Substitutions in an antibody Fv modelled against a winged helix-turn-helix domain

Target sequence: MDGQSAELTPTEFKLLYTLAQQPGRVATRDELLQKIWGRRETHRDRTVDVFVGRLRDKIDRRASKHTFVQTRYGVGYKLEAVPK

Starting Fv: VH: QVQLPESGPRLVKPSETLSLTCSVSGESINSRGLYYTWIRQHPGKGLEWIGNIYDTGSTNYSPSLKTRLTISIDTSKNQFYLRLNSATAADTAVYYCARLQLLDKEEEDTVTVKDVWGQGTTVTVSS VL: DIVMTQSPLSLPVTPGEPASISCRSSQSSPLSLLPSLVDWYLQKPGQSPQLLIYLASLRASGVPDRFSGSGSGTYFTLKISRVEAEDVGVYYCMQHFQLQRTFGQGTKVEIK

This is the structural model for those sequences.
Amino acid sequence: MDGQSAELTPTEFKLLYTLAQQPGRVATRDELLQKIWGRRETHRDRTVDVFVGRLRDKIDRRASKHTFVQTRYGVGYKLEAVPK
Amino acid sequence: QVQLPESGPRLVKPSETLSLTCSVSGESINSRGLYYTWIRQHPGKGLEWIGNIYDTGSTNYSPSLKTRLTISIDTSKNQFYLRLNSATAADTAVYYCARLQLLDKEEEDTVTVKDVWGQGTTVTVSS
Amino acid sequence: DIVMTQSPLSLPVTPGEPASISCRSSQSSPLSLLPSLVDWYLQKPGQSPQLLIYLASLRASGVPDRFSGSGSGTYFTLKISRVEAEDVGVYYCMQHFQLQRTFGQGTKVEIK
């Protein structure tokens, strides 16, 4: 448990934890922005997308058999194991 | 401080509908990304998850209760509700509403996690 | 349903001594990555449950450092390094590998 999760910043951890509370449920960008950063989405706000990318670099790229952070295009993100 | 008192009838007759209200204070139930949960505890037994609801009205239900269960929300009243049809003696329990596993937004550089539970209300299903 | 099986179900302890509670899940998480999606709760006599440990090993806000959690896969452990009188109550593990949450049957910790 400790090796990969120990490398997450607090914000990256909050993002992972928020998705993990309801595995398989798509969380919208607006939900994630509000819950983690406490604000509403504004024009060209890519904050959630940037942090999802960082989270993927630390989790999905290092995993051998699956990716876990999934995109629902136009909606948001979820945790779901998908074979590589 | 967030508080989640439960309310509703304490005695329900068999075959009737068990109905409970959770009144949320100290925060708006209409906050995005938050969800609220019903949990019950049968006499002398452990905890059982019933289901949860988001501010949008989206729900997740325990499979064993799903056919009898409705959880609903009224954001204008800052309340959410439990309705369990066709009650039997097996539904006798203490019912809790809860907001589980909340991240503390005020701590930007740290991660803190806590939960908030109501005090619980006992519902007896009996003639 | 994922069944969570706790052992022991009853645990009498003397103040100042350690305590250990185990929890086994009938399935491992399909997400096989960290974090482990098992949490621990304490229900003190006459009170609502309270979160102690989340993600198998992290202490919730305000929880003393004498409480620790560990485990992965299907086997998880809660330890109290030195039991105090206020630690009595029923301890539950809970999985949230799926949307449906399930709790263990509980472990009653008593003094003496």
């Amino acid at each position: 448990m400790d090796g990969q999760s120990a490398e997450l910043t607090p914000t990256e951890f909050k993002l992972l934890y928020t998705l993990a509370q309801q595995p398989g449920r798509v969380a919208t960008r607006d939900e994630l922005l509000q819950k983690i950063w406490g604000r509403r989405e504004t024009h060209r706000d890519r904050t959630v997308d940037v942090f999802v990318g960082r989270l993927r670099d630390k989790i999905d790229r290092r995993a051998s058999k699956h990716t876990f952070v999934q995109t629902r295009y136009g909606v948001g993100y979820k945790l779901e194991a998908v074979p590589k | 401080q967030v508080q989640l008192p439960e309310s509703g009838p304490r005695l329900v007759k068999p075959s009737e509908t068990l109905s409970l209200t959770c009144s949320v204070s100290g925060e708006s139930i209409n906050s995005r990304g938050l969800y609220y949960t019903w949990i019950r505890q049968h006499p002398g037994k452990g905890l059982e998850w019933i289901g949860n609801i988001y501010d949008t009205g989206s729900t997740n239900y325990s499979p064993s209760l799903k056919t009898r269960l409705t959880i609903s929300i009224d954001t204008s009243k800052n309340q959410f509700y439990l309705r369990l049809n066709s009650a039997t003696a097996a539904d006798t329990a203490v019912y809790y509403c809860a907001r589980l596993q909340l991240l503390d937004k005020e701590e930007e550089d740290t991660v803190t996690v806590k939960d908030v539970w109501g005090q619980g209300t006992t519902v007896t299903v009996s003639s | 349903d994922i069944v969570m099986t706790q052992s022991p179900l009853s645990l009498p302890v003397t103040p100042g001594e350690p305590a250990s509670i185990s929890c086994r899940s009938s399935q491992s998480s399909p997400l096989s990555l960290l974090p482990s999606l098992v949490d621990w709760y304490l229900q003190k006599p006459g009170q609502s449950p309270q979160l102690l440990i989340y993600l198998a090993s992290l202490r919730a806000s305000g929880v003393p450092d004498r409480f620790s959690g560990s485990g992965s896969g299907t086997y998880f452990t809660l330890k109290i390094s030195r039991v105090e009188a206020e630690d009595v109550g029923v301890y539950y593990c809970m999985q949230h590998f799926q949307l449906q949450r399930t709790f263990g049957q509980g472990t009653k910790v008593e003094i003496k």

The target came from a winged helix-turn-helix domain-containing protein of an Actinomycetes bacterium. Binder residues are prefixed H: (heavy chain) or L: (light chain), target residues are unprefixed, and numbering is sequential along each chain. All structures and binding effects were computed, and would need confirming by experiment.

In the starting model, CDR-H3 and the CDR-L2 region covered the helical face bearing F13, K14 and Y17. CDR-H2 and CDR-L3 met the stretch from A20 to R25, while CDR-L1 reached L16, F68 and L79. Each mutant was built on the best design so far, termed the template, and compared with it.

(1) L:L34Q and L:L99S replaced leucines that grazed Q4 and L16 and rested against Q22, respectively. Applied to the template, the pair was predicted to disfavor binding strongly. No reliable complex emerged. Both substitutions exchanged nonpolar surface for polar groups that are costly to bury, which may explain the result.

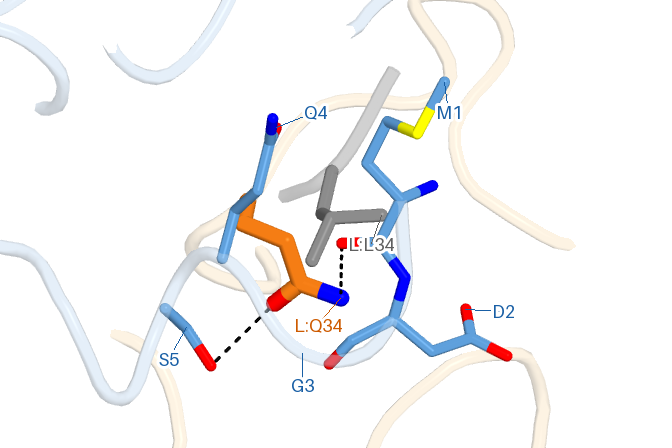
L:L34Q near target residues M1 to S5, with the old side chain gray, the new one orange and the target's residues blue. Each close-up shows one of several predicted models, with close polar atoms joined by dashes; some don't hold up in repeat predictions, and the text doesn't count them.

(2) H:G33S altered a glycine lying loosely by E31 and K35, and H:Y54F removed the hydroxyl from a ring contacting Q22 and R25. With these substitutions, predicted affinity increased, and the mutant became the template. H:F54 kept Q22 and H:S33 only brushed K35. Nearby, H:D55 gained a salt bridge and H:L34 a backbone hydrogen bond with K35, and H:T56 settled against E31. These gains probably outweighed lost light-chain contacts with L16 and A20.

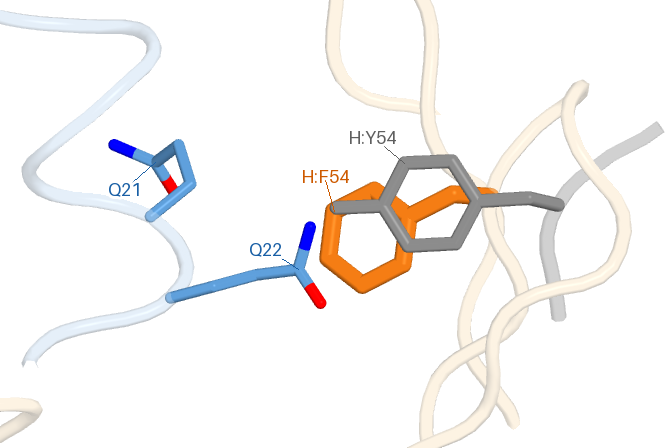
H:Y54F beside Q21 and Q22, with the old binder laid onto the new pose.

(3) H:L102N and L:L99F changed leucines lying against K14 and Y17 and against Q22 and R25, respectively. For this mutant, computed binding went down sharply, and no dependable pose was found. Asparagine may have covered Y17 poorly, or phenylalanine may have been too bulky beside Q22.

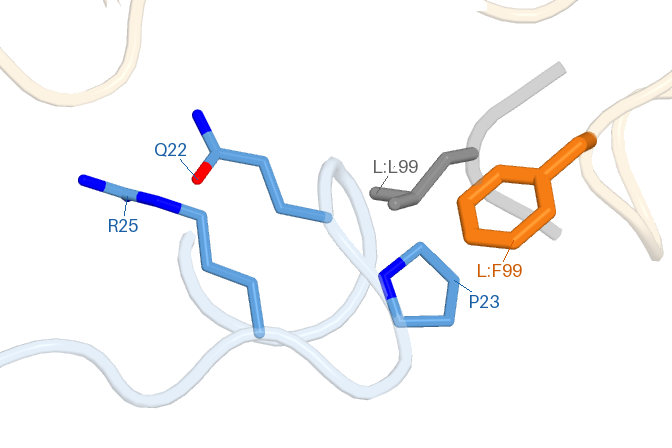
L:L99F with Q22, P23 and R25.

(4) H:T56Q lengthened a residue touching E31, and L:R101L replaced an arginine hydrogen-bonded to the Q21 backbone. The prediction was much worse binding. The complex could not be modelled with confidence. Leucine has no side-chain donor to offer a backbone carbonyl, a plausible cause, although the glutamine may also have contributed.

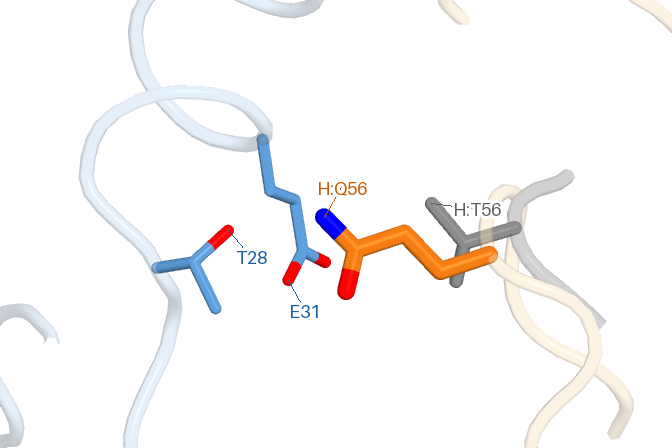
H:T56Q near T28 and E31, with the mutant laid onto the template's pose.

(5) H:N60M replaced an asparagine hydrogen-bonded to R25, while L:R101V changed the partner of the Q21 backbone. Predicted affinity stood far below that of the template, again without a trustworthy pose. Neither nonpolar side chain could replace the original hydrogen bond, suggesting that this part of the target needed polar partners.

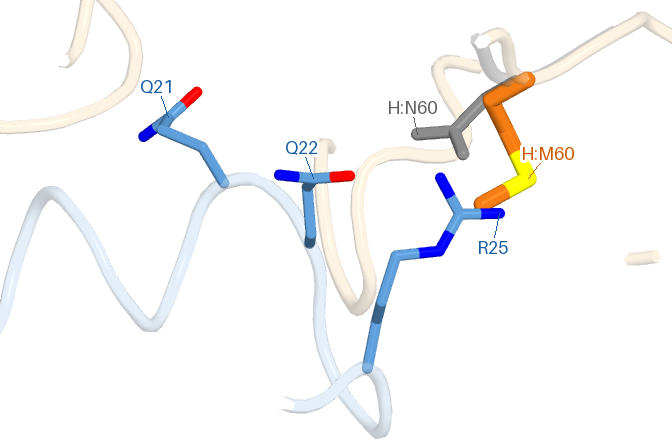
H:N60M near Q21, Q22 and R25, with the mutant laid onto the template's pose.

(6) H:R32S shortened an arginine that lay against K35, bonded to the I36 backbone and sat near the like charge of K14. L:L34I reshaped a leucine contacting I59 and F68, and L:H96G removed a side chain skimming A20, Q21 and P23. With all three in place, the binder was predicted to bind more loosely. The pose shifted. L:I34 kept its partners and added L79, but H:S32 merely grazed Q34. H:L34 lost its bond to K35, H:L100 left Y17, and H:L103 replaced H:L102 at K14. Disturbed heavy-chain contacts seemed the likeliest cause.

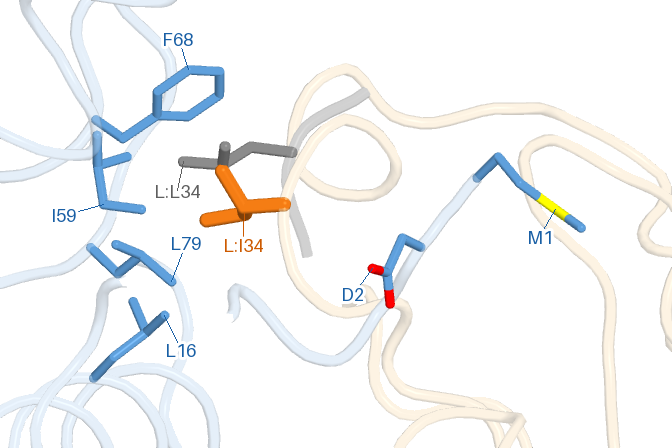
L:L34I among L16, I59, F68 and L79.

(7) H:D109N neutralized an aspartate only just reaching P10, and was paired with L:H96G, beside A20, Q21 and P23. Applied to the template, the pair favored binding in the model, and both were carried forward. The new residues remained marginal contacts, L:L33 gained A63, and H:L100 slipped from Y17. These changes did not clearly explain the gain, but the glycine was evidently tolerable, which pointed to the other substitutions in mutant 6.

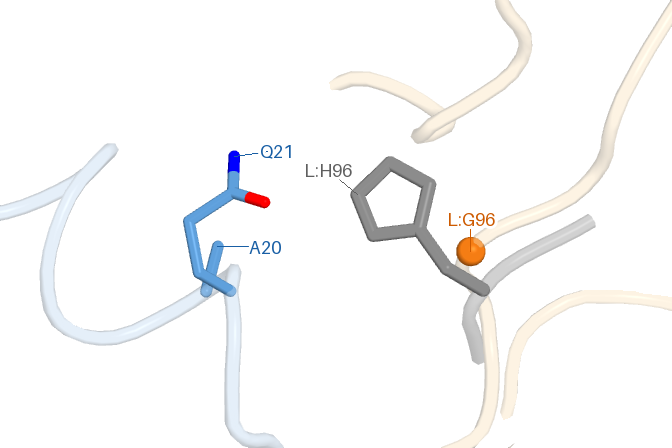
L:H96G beside A20 and Q21.

(8) H:R32N changed an arginine now only brushing Q34 and K35, and H:T56S removed a methyl group from the threonine against E31. Affinity was predicted to decrease. H:N32 made no lasting contact, and H:S56 just skimmed R25 and E31. Both shorter side chains probably left the surface from E31 to K35 less well covered.

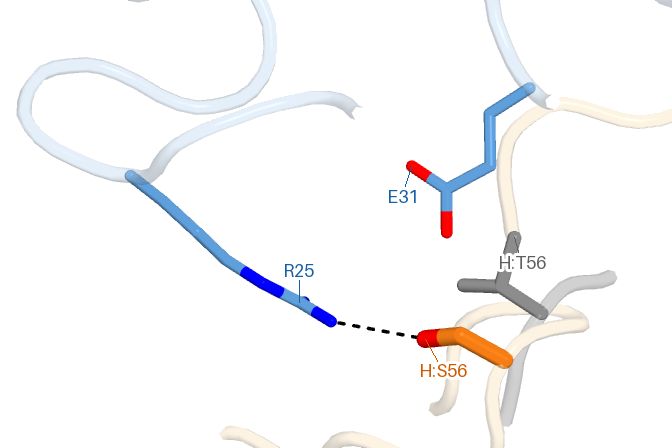
H:T56S near R25 and E31.

(9) H:R32N, by Q34 and K35, was combined with L:F97R, at a ring lightly touching P23. Here computed binding went down steeply, and no credible pose remained. The milder loss in mutant 8, which shared H:R32N, cast suspicion on L:F97R, perhaps because it put a charge beside the nonpolar P23.

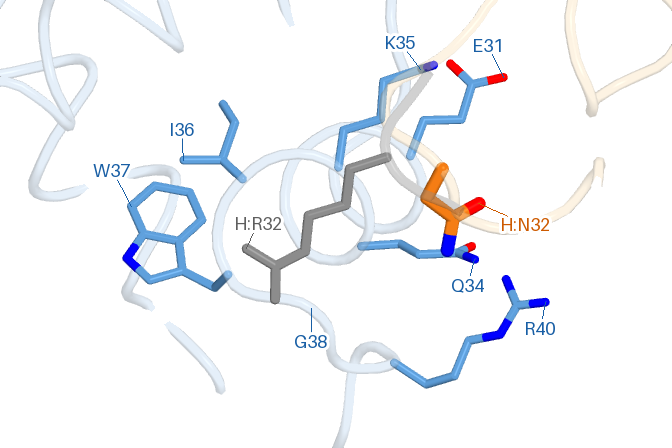
H:R32N near E31, Q34, K35 and R40, with the mutant laid onto the template's pose.

(10) H:S33G restored the starting glycine near K35, and H:T110D added a charge at a position grazing P10. The model's call was worse binding. Both slight contacts persisted and L:Y54 gained F13, so the contacts did not account for the decline. Greater loop flexibility or the added charge could have been responsible.

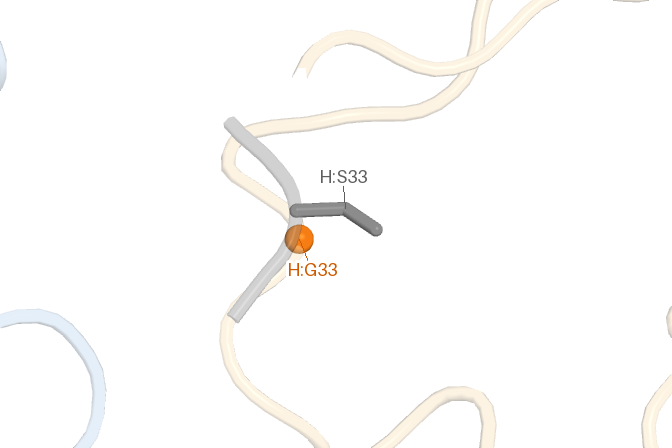
H:S33G, with no target residue close enough to be drawn.

(11) H:N60D charged the hydrogen-bond partner of R25, L:P35L replaced a proline just reaching L16, and L:S36N changed a residue with no stable target contact. Predicted affinity stood above that of the template, and all three were retained. H:D60 formed a salt bridge with R25, L:L35 nestled against M1 and L16, and L:N36 still made no steady contact. Charge pairing and fuller hydrophobic burial probably outweighed the loss of L:L31 contacts with F68 and E80 and of L:L33 with A63.

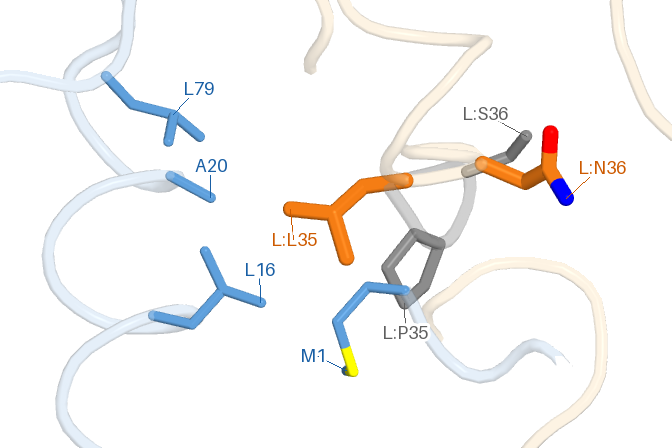
L:P35L and L:S36N near M1, L16, A20 and L79.

(12) L:F97L altered the ring at the edge of P23, and L:R101L removed the donor to the Q21 backbone. Once these were introduced, the binder was expected to bind far more loosely. It adopted a different pose, with L:L97 brushing A20 and Q21 and L:L101 brushing Y17. As in mutants 4 and 5, loss of the arginine accompanied loss of the template's pose, suggesting an anchoring role.

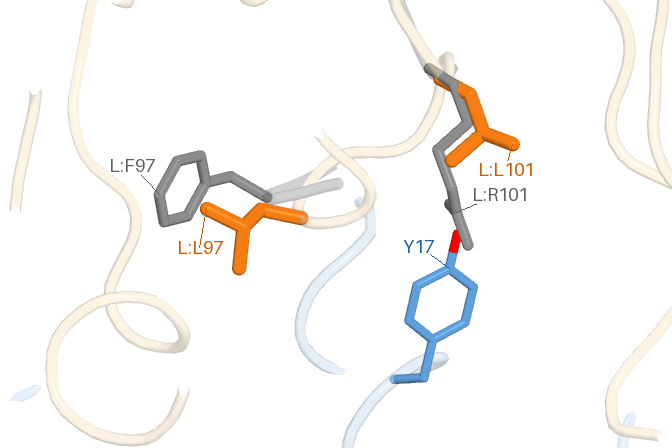
L:F97L and L:R101L with Y17, the old binder laid onto the new pose.

(13) H:L100I changed a leucine loosely touching Y17 and Q21, and L:L55F enlarged one lying on F13 and Y17. Applied to the template, the pair was about neutral for predicted binding and was not kept. H:I100 grazed only Y17, while L:F55 held both aromatic partners and added A20. Contacts with K35, E80 and F13 appeared elsewhere, but the salt bridge between H:D55 and K35 disappeared, possibly cancelling the gains.

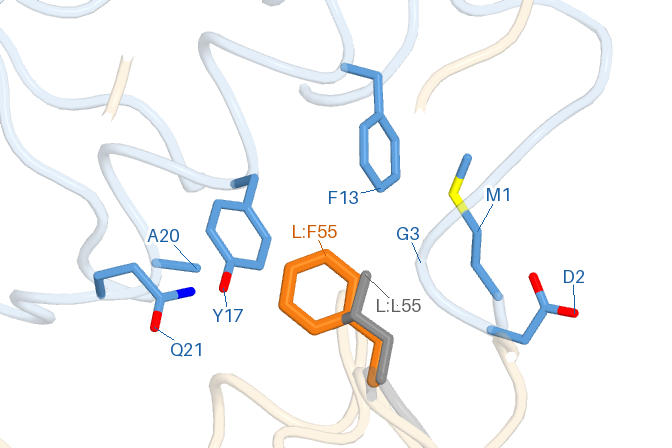
L:L55F near F13, Y17, A20 and Q21.

(14) H:Y35R replaced a ring resting on Q21, and H:F54Y restored the hydroxyl to the ring against Q22. Predicted affinity stayed roughly put, and the template was unchanged. H:R35 hydrogen-bonded to Q21, H:Y54 lay against R25, and H:Q101 engaged Y17 and Q21. H:S33 took over E31 from H:T56, while H:L34 lost Y17 and H:D55 lost its bridge to K35. One set of contacts had apparently been traded for an equivalent one.

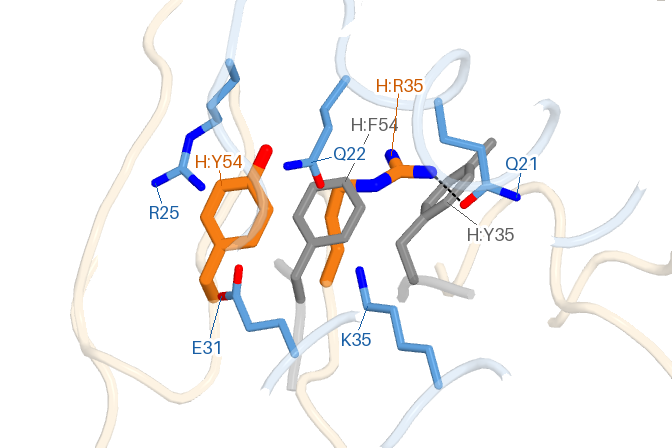
H:F54Y and H:Y35R near Q21, Q22, R25, E31 and K35.

(15) H:L102M changed the leucine against K14 and Y17, and L:Y54P replaced a framework tyrosine also touching Y17. For this pair, modelled binding went down. H:M102 only skimmed Q21, L:P54 had no lasting contact, and H:T56 left E31, although L:L35 gained F13. Uncovering Y17 from both chains was the likely cost, and proline may also have strained the framework.

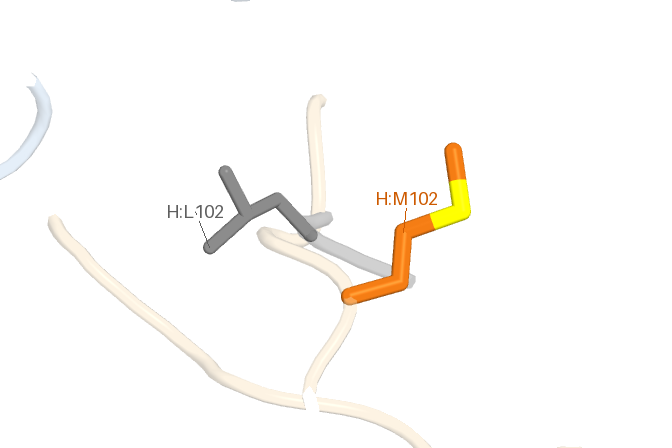
H:L102M, with the old binder laid onto the new pose and no target residue close enough to be drawn.

(16) H:L100F and L:F97I altered light contacts with Y17 and Q21 and with P23, respectively, while L:L35G removed the side chain against M1 and L16. The forecast was much worse binding. H:F100 and L:G35 had no stable target contact, and L:I97 still grazed P23. L:L31 regained E80, but H:S58 lost a hydrogen bond to R25. Exposing the M1 and L16 patch probably contributed.

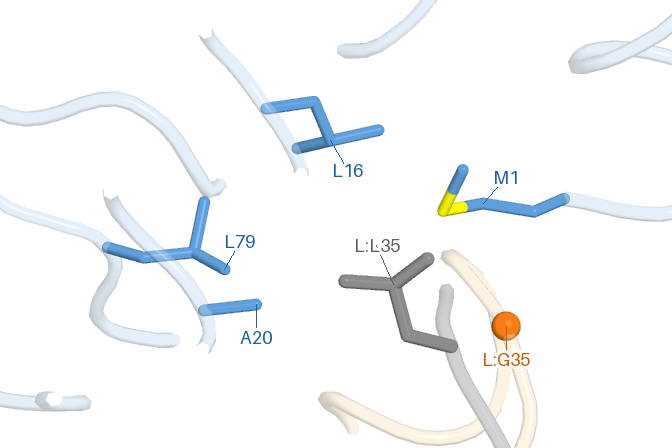
L:L35G near M1, L16, A20 and L79.

(17) H:S31H enlarged a serine at the fringe of Q34, and L:Y54V shrank the tyrosine against Y17. Computed affinity stood about level with that of the template, which was kept. H:H31 made no steady contact, whereas L:V54 still lay against Y17. Unlike the proline of mutant 15, valine preserved this contact, suggesting that an aromatic ring was not essential.

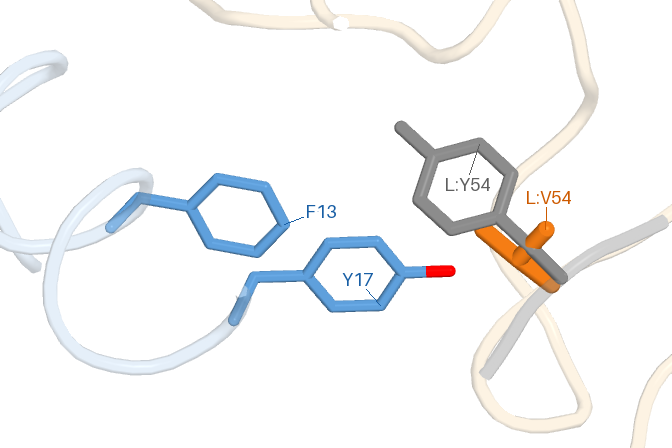
L:Y54V beside F13 and Y17.

(18) L:P30V replaced a proline resting on A81, and L:L35P returned the leucine against M1 and L16 to the starting proline. With both in place, the binder was predicted to bind much more loosely. Neither new residue held a target contact, and the pose shifted, separating H:Y35 from Q21, H:S58 from R25 and H:V113 from Y17. Proline at L:35 had supported earlier templates, so the size of the loss may have reflected the combined reshaping of CDR-L1.

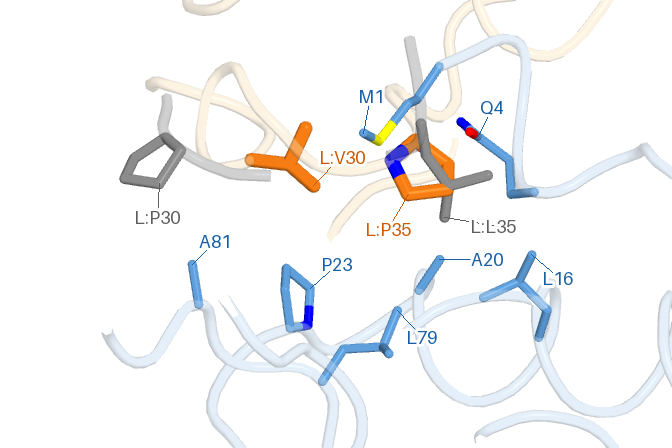
L:L35P and L:P30V near M1, L16, P23, L79 and A81.

The best design overall was mutant 11, carrying H:G33S, H:Y54F, H:N60D, H:D109N, L:P35L, L:S36N and L:H96G. It was predicted to bind far better than the starting Fv, with a confidently modelled interface.

Final Fv: VH: QVQLPESGPRLVKPSETLSLTCSVSGESINSRSLYYTWIRQHPGKGLEWIGNIFDTGSTDYSPSLKTRLTISIDTSKNQFYLRLNSATAADTAVYYCARLQLLDKEEENTVTVKDVWGQGTTVTVSS VL: DIVMTQSPLSLPVTPGEPASISCRSSQSSPLSLLLNLVDWYLQKPGQSPQLLIYLASLRASGVPDRFSGSGSGTYFTLKISRVEAEDVGVYYCMQGFQLQRTFGQGTKVEIK

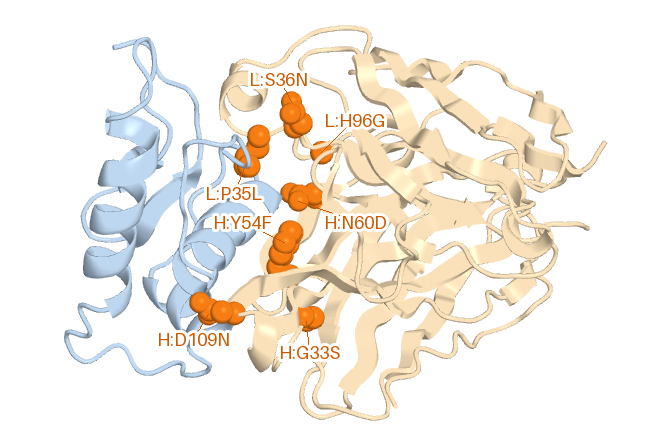
The final complex, with the target pale blue, the binder pale orange and side chains that differ from the start shown as orange spheres.

No substitution was tested alone, so the preferences at individual positions remained inferences. The predictions favored nonpolar cover over F13, Y17 and the stem of K14, supplied by H:L34, H:L102, H:V111, H:V113, L:L55 and L:Y54, with valine tolerated at L:54 and phenylalanine at L:55. They also favored a leucine-rich CDR-L1, with L:L35 on M1 and L16, and L:L31, L:L33 and L:L34 spanning P23, I59, F68 and L79.

Around these patches, the models favored acidic partners for the target's basic residues: H:D60 for R25, H:D55 for K35 and H:D104 for K14. The stretch from Q21 to R25 suited an arginine at L:101 to bond to the Q21 backbone, leucine at L:99, and hydrogen bonds from H:S58 and the H:T59 backbone.

The predictions argued most consistently against aliphatic residues at L:101 and replacement of L:F97. They also disfavored mutants that changed H:R32, H:T56, H:L102 or L:L99, made L:34 polar, or took the leucine from L:35.